# Shaping a nanobody against an Id-2-related protein

Our target was DNA-binding protein inhibitor Id-2-related protein, and the site was a largely helical surface edged by loops. Every structure and binding effect we will discuss was predicted by computer, and none was measured.

The target sequence: MSYTPELVAELEVLRQFNLENLQEGLKVHHDASPATIAAFARLHAKGLITQADGGYLTSLGRDAAEQTQTLLTILGEAATA

The starting nanobody: QVQLVESGGGLVQAGGSLRLSCAASGFTLSSLAVAWFRRAPGKEREFVAAITASGRRTFYTDSVKGRFTISRDHAKNTVSLQMNSLRPEDTAVYYCATRSVSDNKRYWGQGTRVTVSA

Folding the sequences together gives this model.
Amino acid sequence: MSYTPELVAELEVLRQFNLENLQEGLKVHHDASPATIAAFARLHAKGLITQADGGYLTSLGRDAAEQTQTLLTILGEAATA
Amino acid sequence: QVQLVESGGGLVQAGGSLRLSCAASGFTLSSLAVAWFRRAPGKEREFVAAITASGRRTFYTDSVKGRFTISRDHAKNTVSLQMNSLRPEDTAVYYCATRSVSDNKRYWGQGTRVTVSA
Repeated sequence: MSYTPELVAELEVLRQFNLENLQEGLKVHHDASPATIAAFARLHAKGLITQADGGYLTSLGRDAAEQTQTLLTILGEAATA
Repeated sequence: QVQLVESGGGLVQAGGSLRLSCAASGFTLSSLAVAWFRRAPGKEREFVAAITASGRRTFYTDSVKGRFTISRDHAKNTVSLQMNSLRPEDTAVYYCATRSVSDNKRYWGQGTRVTVSA
């Protein structure tokens, strides 16, 4: 089973948040793909971000973003030094 | 220039301890998760341990659980791997890795060699 495109789009948005400076936030550009725009809206509906087009991470959103970024650090193709 | 540097490797007798360190230059580790991997002679690189950006959660492969402890020091911008009760099977080159948010690239150090003699 592969992950759905919708799930992947939500993870990609969560990956982008700056966990060092939570006041920085994100906002989807109006030229972004329809899939990205919809992913922001779904994350907002789930209570992970403060606005349908971005804003800031909620407490739940911060936890989800942190776990997403940790998983992506563990997974993926290993580069040879 | 983004760079990771591992240190603290060496030769140690079985049952002994070492403390590895991972430092970054050109960016801040305090906002990033960090993982340790190792490559033993003749084997593929394997996951050892990881720590979240906040340091609140840690993860370990089964063979090191209870013996290795990953931790971070946000003030020094470092991540450490304390390795206790070392076994010859822990002999490997150890690498730390992270993924930068800004360019979404995985960064590795060059590794630090750990040799555990019987």

Numbering runs sequentially along each chain, without an antibody scheme, and residues belong to the nanobody unless assigned to the target.

At the outset, CDR1 lay against target Glu20 and Thr70. CDR2 and the framework covered a target helix from Glu66 to Ile74, while CDR3 met target Arg15 and Gln16 and hydrogen-bonded to the backbone around that helix's end. Each mutant was compared with the current lead, initially this starting design.

## Val101 to Thr

Changing Val101 to Thr left predicted affinity about the same. This CDR3 position lost its packing on target Gln16 but kept its hydrogen bond to target Arg15, a backbone interaction available to either residue. Valine stayed.

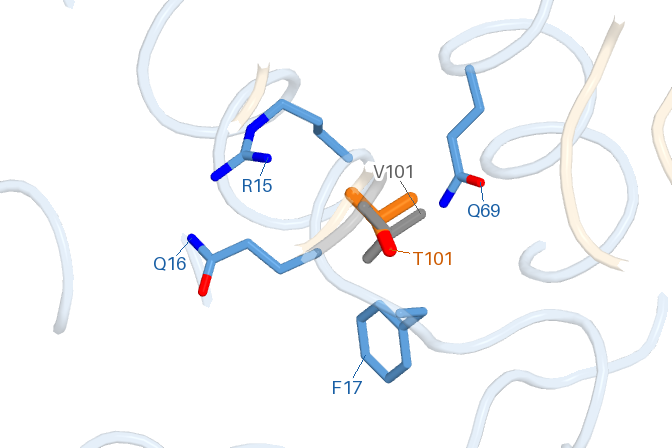
Val101 to Thr, with the old side chain gray, the new one orange, and target Arg15, Gln16, Phe17 and Gln69 blue. Only one of the repeated predictions is pictured each time, with dashes for its possible hydrogen bonds; only those that persist from model to model count as bonds in the text.

## Arg57 to Ser and Arg99 to Leu

Replacing these two arginines gave a predicted loss. Arg57 in CDR2 had rested on target Gln67, while Arg99 in CDR3 had packed against target Leu72 and hydrogen-bonded to its backbone. A leucine side chain cannot make that bond, but the mutant could not be placed reliably, and either mutation might have been responsible.

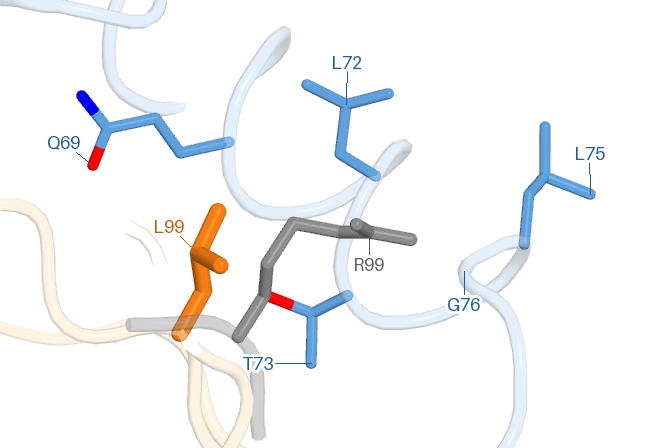
Arg99 to Leu near target Gln69, Leu72 and Thr73.

## Arg99 to Lys

Arg99 to Lys alone underperformed in silico, with no dependable binding geometry. Lysine preserved the positive charge, so we can infer that charge was insufficient. Arginine's longer reach and flat guanidinium group probably suited the backbone of target Leu72 better.

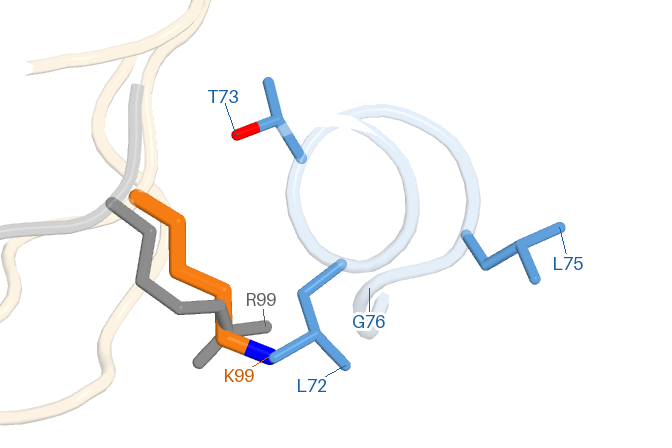
Arg99 to Lys beside target Leu72, Thr73 and Gly76.

## Ala53 to Ser, Ser54 to Thr, Ala97 to Lys and Arg99 to Tyr

Together these ranked about level with the current lead and were not kept. In CDR2, Ser53 drew away from target Leu19, while Thr54 preserved the hydrogen bonds to target Glu66. In CDR3, Tyr99 traded the bond to target Leu72 for one to target Arg15, and Lys97 bonded to the backbone of target Thr73, Ile74 and Gly76.

Elsewhere, Arg56 gained a salt bridge to target Asp63, but Phe37 and Phe59 lost their packing on the helix. The gains and losses may have cancelled.

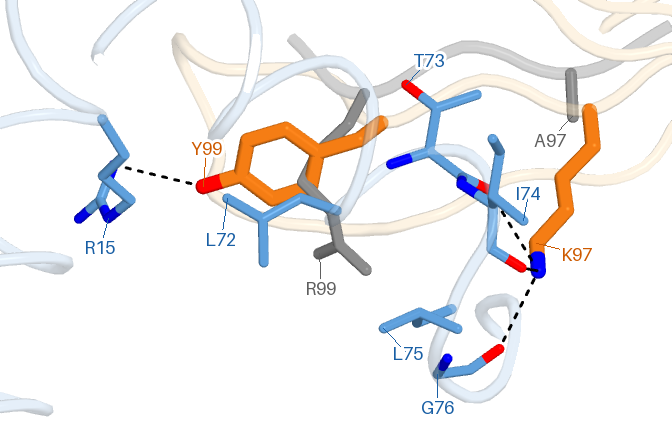
Arg99 to Tyr and Ala97 to Lys, with target Arg15 and Leu72 through Gly76.

## Ser31 to Tyr

Ser31 to Tyr in CDR1 made no appreciable predicted difference. The ring retained contact with target Glu20 and added target Leu19, and Arg106 gained a backbone bond to target Gly76. The extra contacts brought no evident benefit, so serine remained.

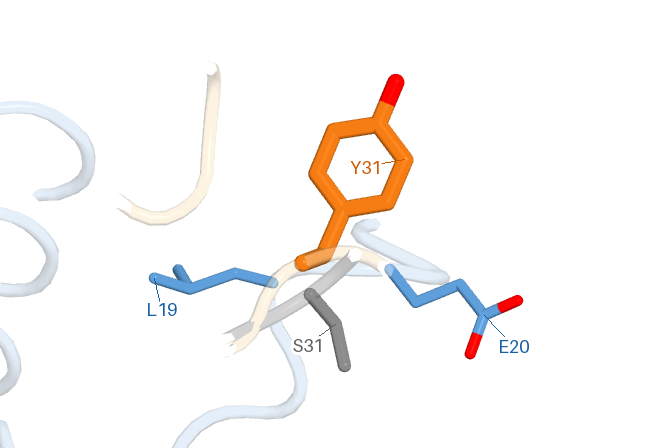
Ser31 to Tyr beside target Leu19 and Glu20.

## Arg99 to Leu

On its own, Arg99 to Leu was expected to hurt binding. The complex was uncertain, but losing the bond to the backbone of target Leu72 was a plausible cause. This mutation could thus have accounted for the earlier loss alongside Arg57 to Ser.

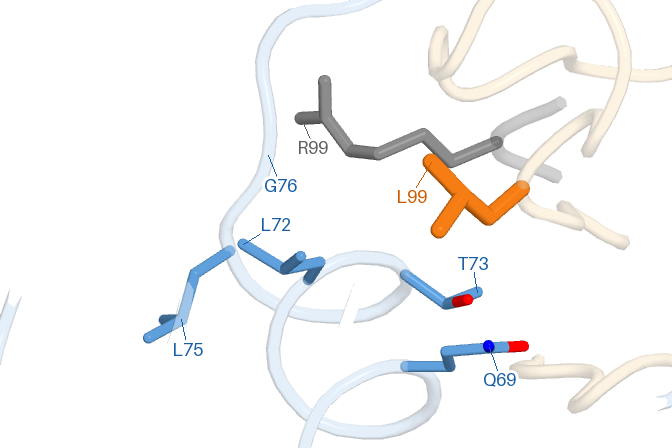
Arg99 to Leu with target Leu72, Thr73 and Leu75.

## Leu32 to Ser, Thr52 to Ser, Val101 to Ser and Arg106 to Asn

Predicted affinity fell with these four smaller side chains. Leu32 had made no steady contact, but Thr52 had touched target Glu66 and Thr70, Val101 had met target Gln16, and Arg106 had bonded to the backbone of target Thr73 and Leu75. With all three CDRs altered and no trustworthy structure, the cause remained open.

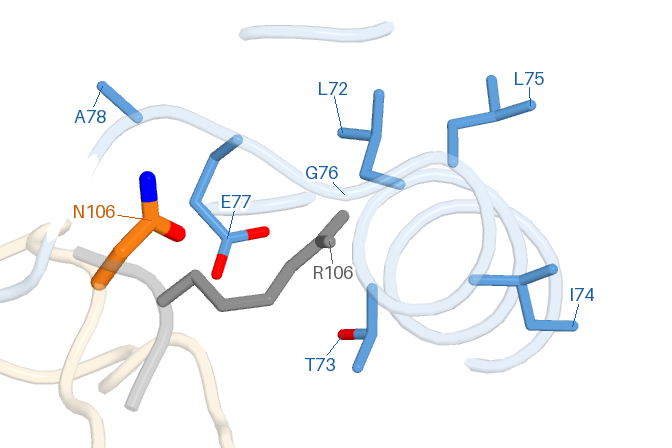
Arg106 to Asn alongside target Leu72 through Ala78.

## Ala33 to Ile, Arg57 to Lys, Thr98 to His and Arg99 to Glu

This combination ranked lower and found no convincing placement. Ala33 had sat against target Thr70, Arg57 against target Gln67, and Thr98 just within reach of target Thr73. Glutamate at 99 replaced a hydrogen-bond donor with an acceptor, a poor partner for backbone carbonyls, although added bulk at 33 or 98 might also have mattered.

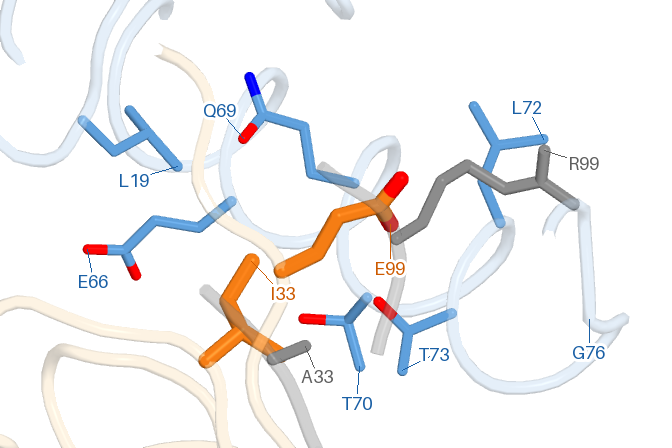
Ala33 to Ile and Arg99 to Glu, with target Thr70, Leu72 and Thr73.

## Thr28 to His and Arg99 to Tyr

The pair produced a predicted loss, and its contacts could not be assigned. Thr28 in CDR1 had only grazed target Glu20, which made losing Arg99's hold on target Leu72 the likelier explanation. Tyr99 had been tolerated earlier, perhaps because Lys97 supplied backbone bonds there.

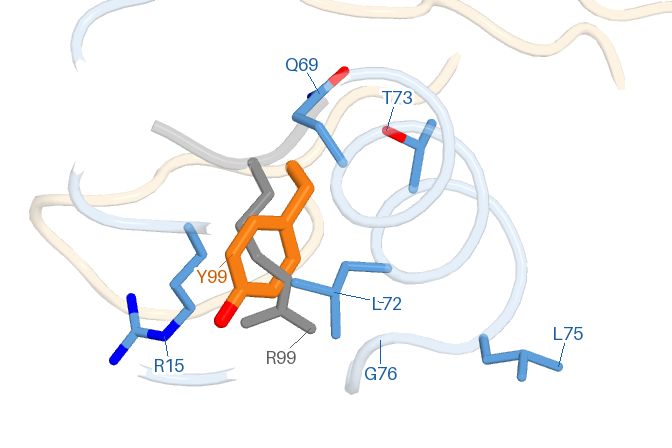
Arg99 to Tyr near target Arg15, Leu72 and Thr73.

## Arg99 to Ile, Ser100 to Gly, Asn104 to Val and Arg106 to Pro

This rewritten CDR3 underperformed in silico, leaving the interface unresolved. Both arginines that had bonded to the target backbone were gone, as was Asn104, which had leaned on target Arg15. Glycine and proline may also have reshaped the loop.

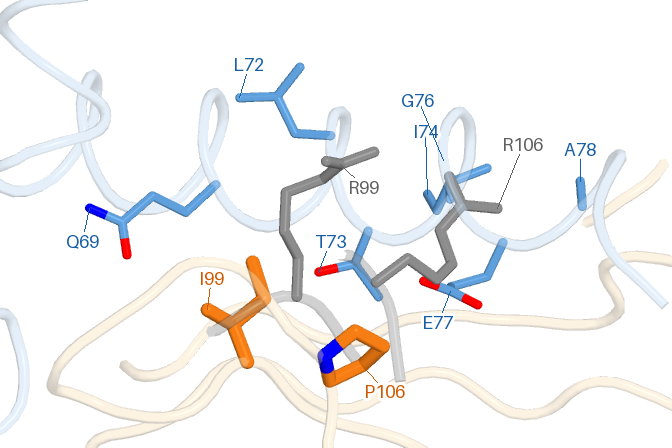
Arg99 to Ile and Arg106 to Pro, with target Leu72, Thr73, Gly76 and Glu77.

## Ala53 to Trp and Ser54 to Arg

Enlarging these CDR2 residues lowered predicted affinity. Ala53 had fitted against target Leu19, and Ser54 had hydrogen-bonded to target Glu66. Arginine might seem a natural partner for glutamate, but the two large side chains may not have fitted. No reliable geometry emerged to check that idea.

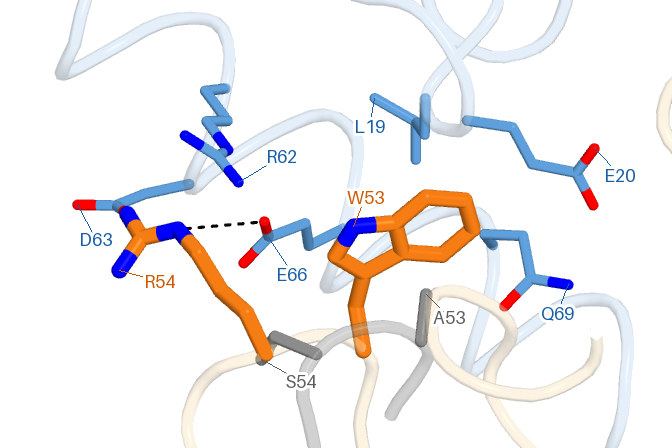
Ala53 to Trp and Ser54 to Arg, with target Leu19, Asp63 and Glu66.

## Arg106 to Met

Arg106 to Met in CDR3 brought a predicted gain and became the current lead. Arginine's bonds to the backbone of target Thr73 and Leu75 gave way to packing against target Thr73, Gly76 and Glu77. Meanwhile, Arg99 added a backbone bond to target Gly76, Ala33 reached target Thr73, and Phe59 replaced Phe37 on target Ile74. Flexible, nonpolar methionine may have let the whole interface settle more snugly around the helix end.

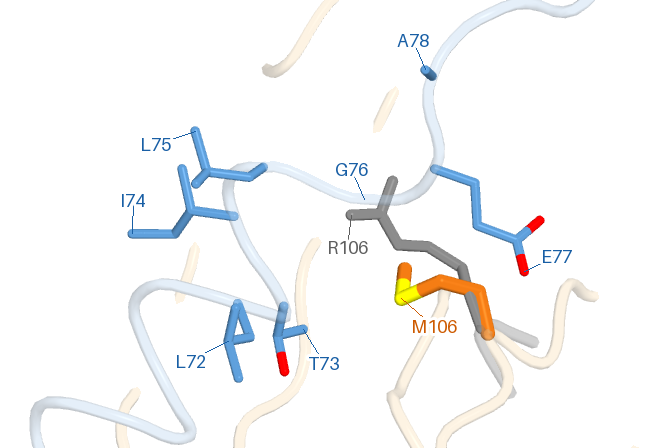
Arg106 to Met beside target Thr73, Gly76 and Glu77.

## Ser30 to Arg

Ser30 to Arg ranked about the same as the new lead and was set aside. In CDR1, arginine lay against target Glu20, which serine had only brushed, but the opposite charges formed no modelled salt bridge.

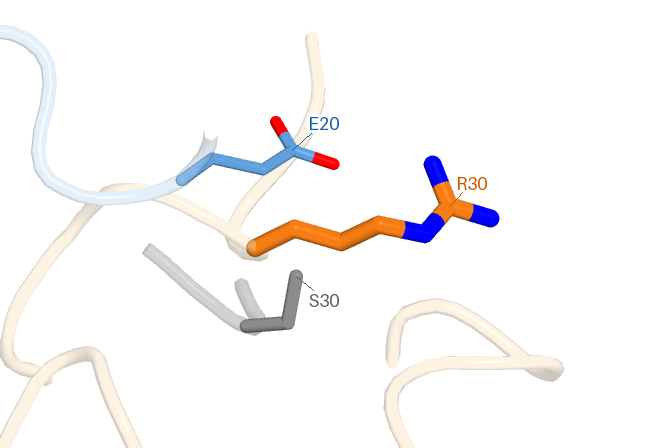
Ser30 to Arg next to target Glu20.

## Thr28 to Glu, Val34 to Gln, Thr52 to Met and Arg99 to Phe

These four were expected to hurt, and no credible arrangement was found. Phenylalanine could not reproduce Arg99's bonds to target Leu72 and Gly76. Other suspects were a negative charge at 28 near target Glu20, extra bulk at 52 against target Glu66 and Thr70, and a polar residue at 34, which had scarcely met the target.

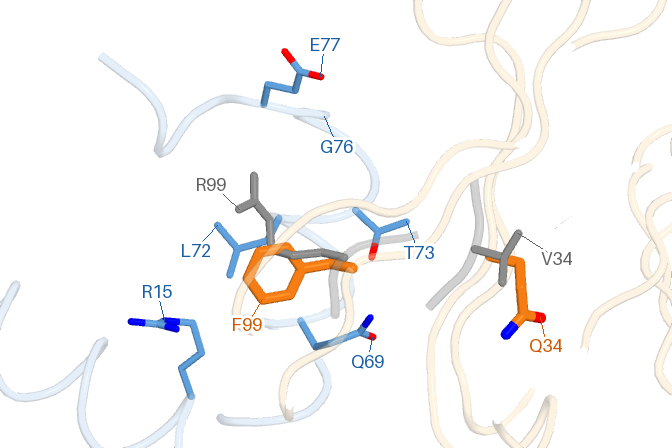
Arg99 to Phe and Val34 to Gln, with target Leu72, Thr73 and Gly76.

## Ser31 to Gly and Val101 to Thr

Predicted affinity rose with this pair, and both were carried forward. Gly31 gave up serine's packing on target Glu20, while Thr101 kept valine's contacts with target Arg15 and Gln16. The contacts did not explain the gain. Glycine may have relaxed CDR1, but Thr101 had been neutral only in an earlier background, so neither could take sole credit.

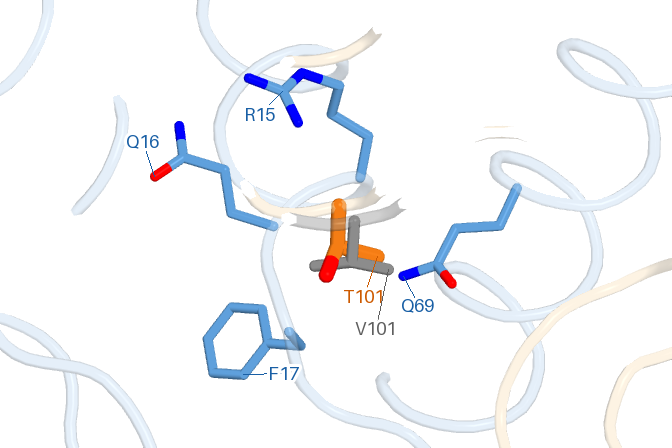
Val101 to Thr beside target Arg15 and Gln16.

## Thr28 to Ser, Ser30 to Arg, Thr52 to Ser and Ser102 to Lys

This mutant outperformed the current lead in silico and replaced it. Ser52 stayed against target Glu66 but lost target Thr70. Positions 28 and 30 met target Glu20 much as before, and 102 still only skimmed target Arg15. Again the contacts offered little explanation, though added positive charge may have suited this acidic target.

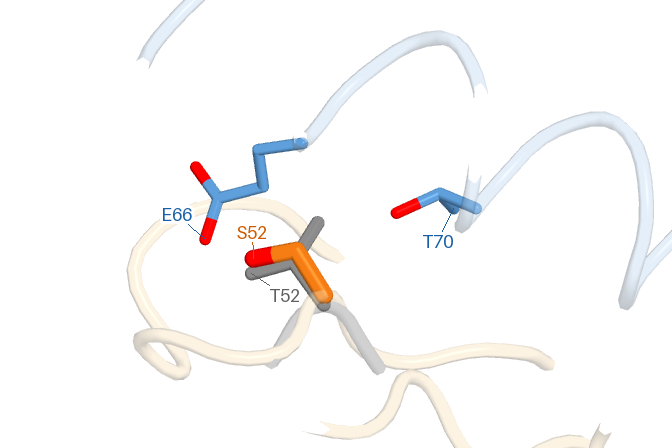
Thr52 to Ser with target Glu66 and Thr70.

## Gly31 to Ile and Ser100 to Asp

These two caused a large predicted loss. Ile31 gained packing on target Glu20, but Asp100 lost serine's light touch on target Arg15, and Thr101 came away from target Gln16. Aspartate evidently did not pair with that arginine, and either mutation may have disturbed its loop.

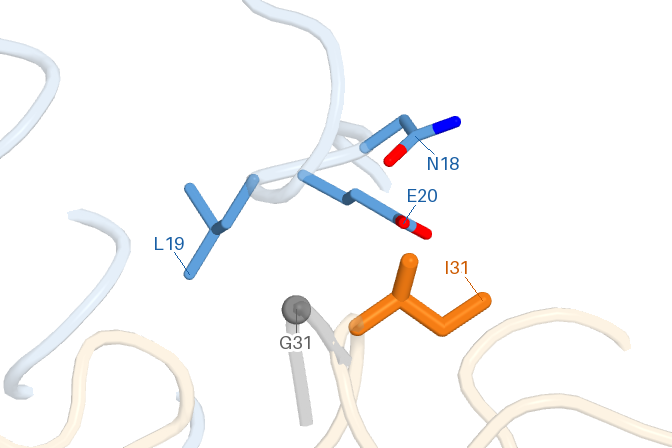
Gly31 to Ile near target Asn18, Leu19 and Glu20.

## Gly31 to Ile and Arg57 to Met

This pairing ranked lower. Yet Ile31 settled against target Asn18 and Glu20, and Met57 against target Glu66 and Gln67, where their predecessors had made only glancing contact. Ser52 even gained a hydrogen bond to target Glu66. The contacts did not account for the loss; Ile31, shared with the previous mutant, was a suspect but was never tested alone.

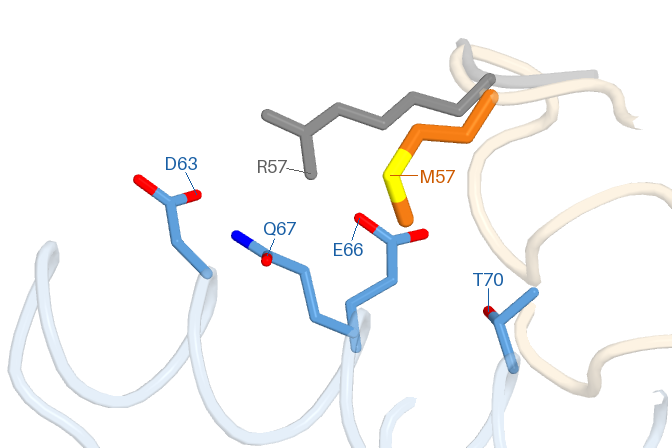
Arg57 to Met beside target Glu66 and Gln67.

## Arg30 to Tyr and Ala33 to Arg

Predicted affinity fell sharply with these CDR1 mutations. Tyr30 still met target Glu20, and Arg33 kept alanine's contacts with target Thr70 and Thr73 while adding a hydrogen bond to target Gln69. Nothing there explained the fall. Burying a large, charged side chain against the helix may have been costly, as may losing the charge at 30.

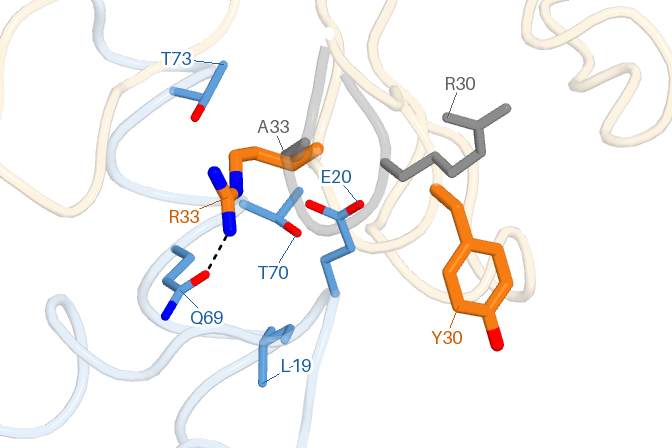
Ala33 to Arg and Arg30 to Tyr, with target Glu20, Gln69, Thr70 and Thr73.

## What the target wanted

The best design combined Thr28 to Ser, Ser30 to Arg, Ser31 to Gly, Thr52 to Ser, Val101 to Thr, Ser102 to Lys and Arg106 to Met. It ranked far higher than the start, with an interface predicted at moderate confidence.

Its sequence: QVQLVESGGGLVQAGGSLRLSCAASGFSLRGLAVAWFRRAPGKEREFVAAISASGRRTFYTDSVKGRFTISRDHAKNTVSLQMNSLRPEDTAVYYCATRSTKDNKMYWGQGTRVTVSA

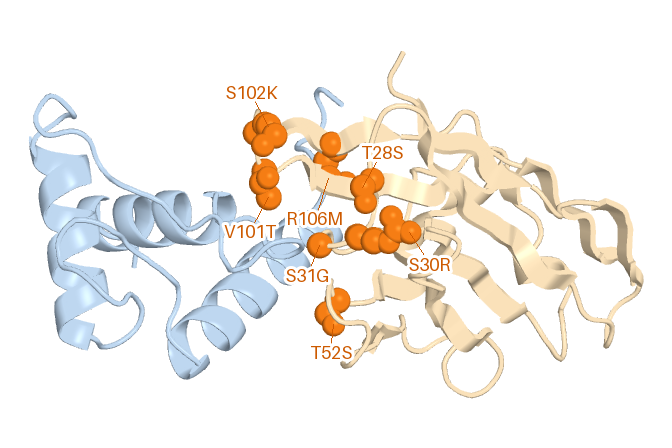
The final complex, with the target pale blue, the nanobody pale orange, and side chains that differ from the start as orange spheres.

So what did the predictions favor? At the helix end, they favored arginine at 99, donating hydrogen bonds to the backbone of target Leu72 and Gly76, and nonpolar methionine at 106, the only gain traced to a single mutation. Nearby, framework Trp108 bonded to target Glu77.

Along the helix, the favored design covered target Thr70, Thr73 and Ile74 with small Ala33 and Ala50 and aromatic Phe47 and Phe59. Compact residues at 52 to 54 met target Leu19 and Glu66, the latter held by Ser54's hydrogen bonds and a salt bridge from Arg56. On the flanks, Thr101 and Asn104 engaged target Arg15 and Gln16, and Arg30 lay against target Glu20, with glycine following at 31.

The predictions argued most clearly against replacing Arg99 alone, even with lysine. More tentatively, since these came in combinations, they disfavored bulk at 33, 53 and 54, isoleucine at 31 and aspartate at 100. Extra contacts by themselves were a poor guide to predicted affinity.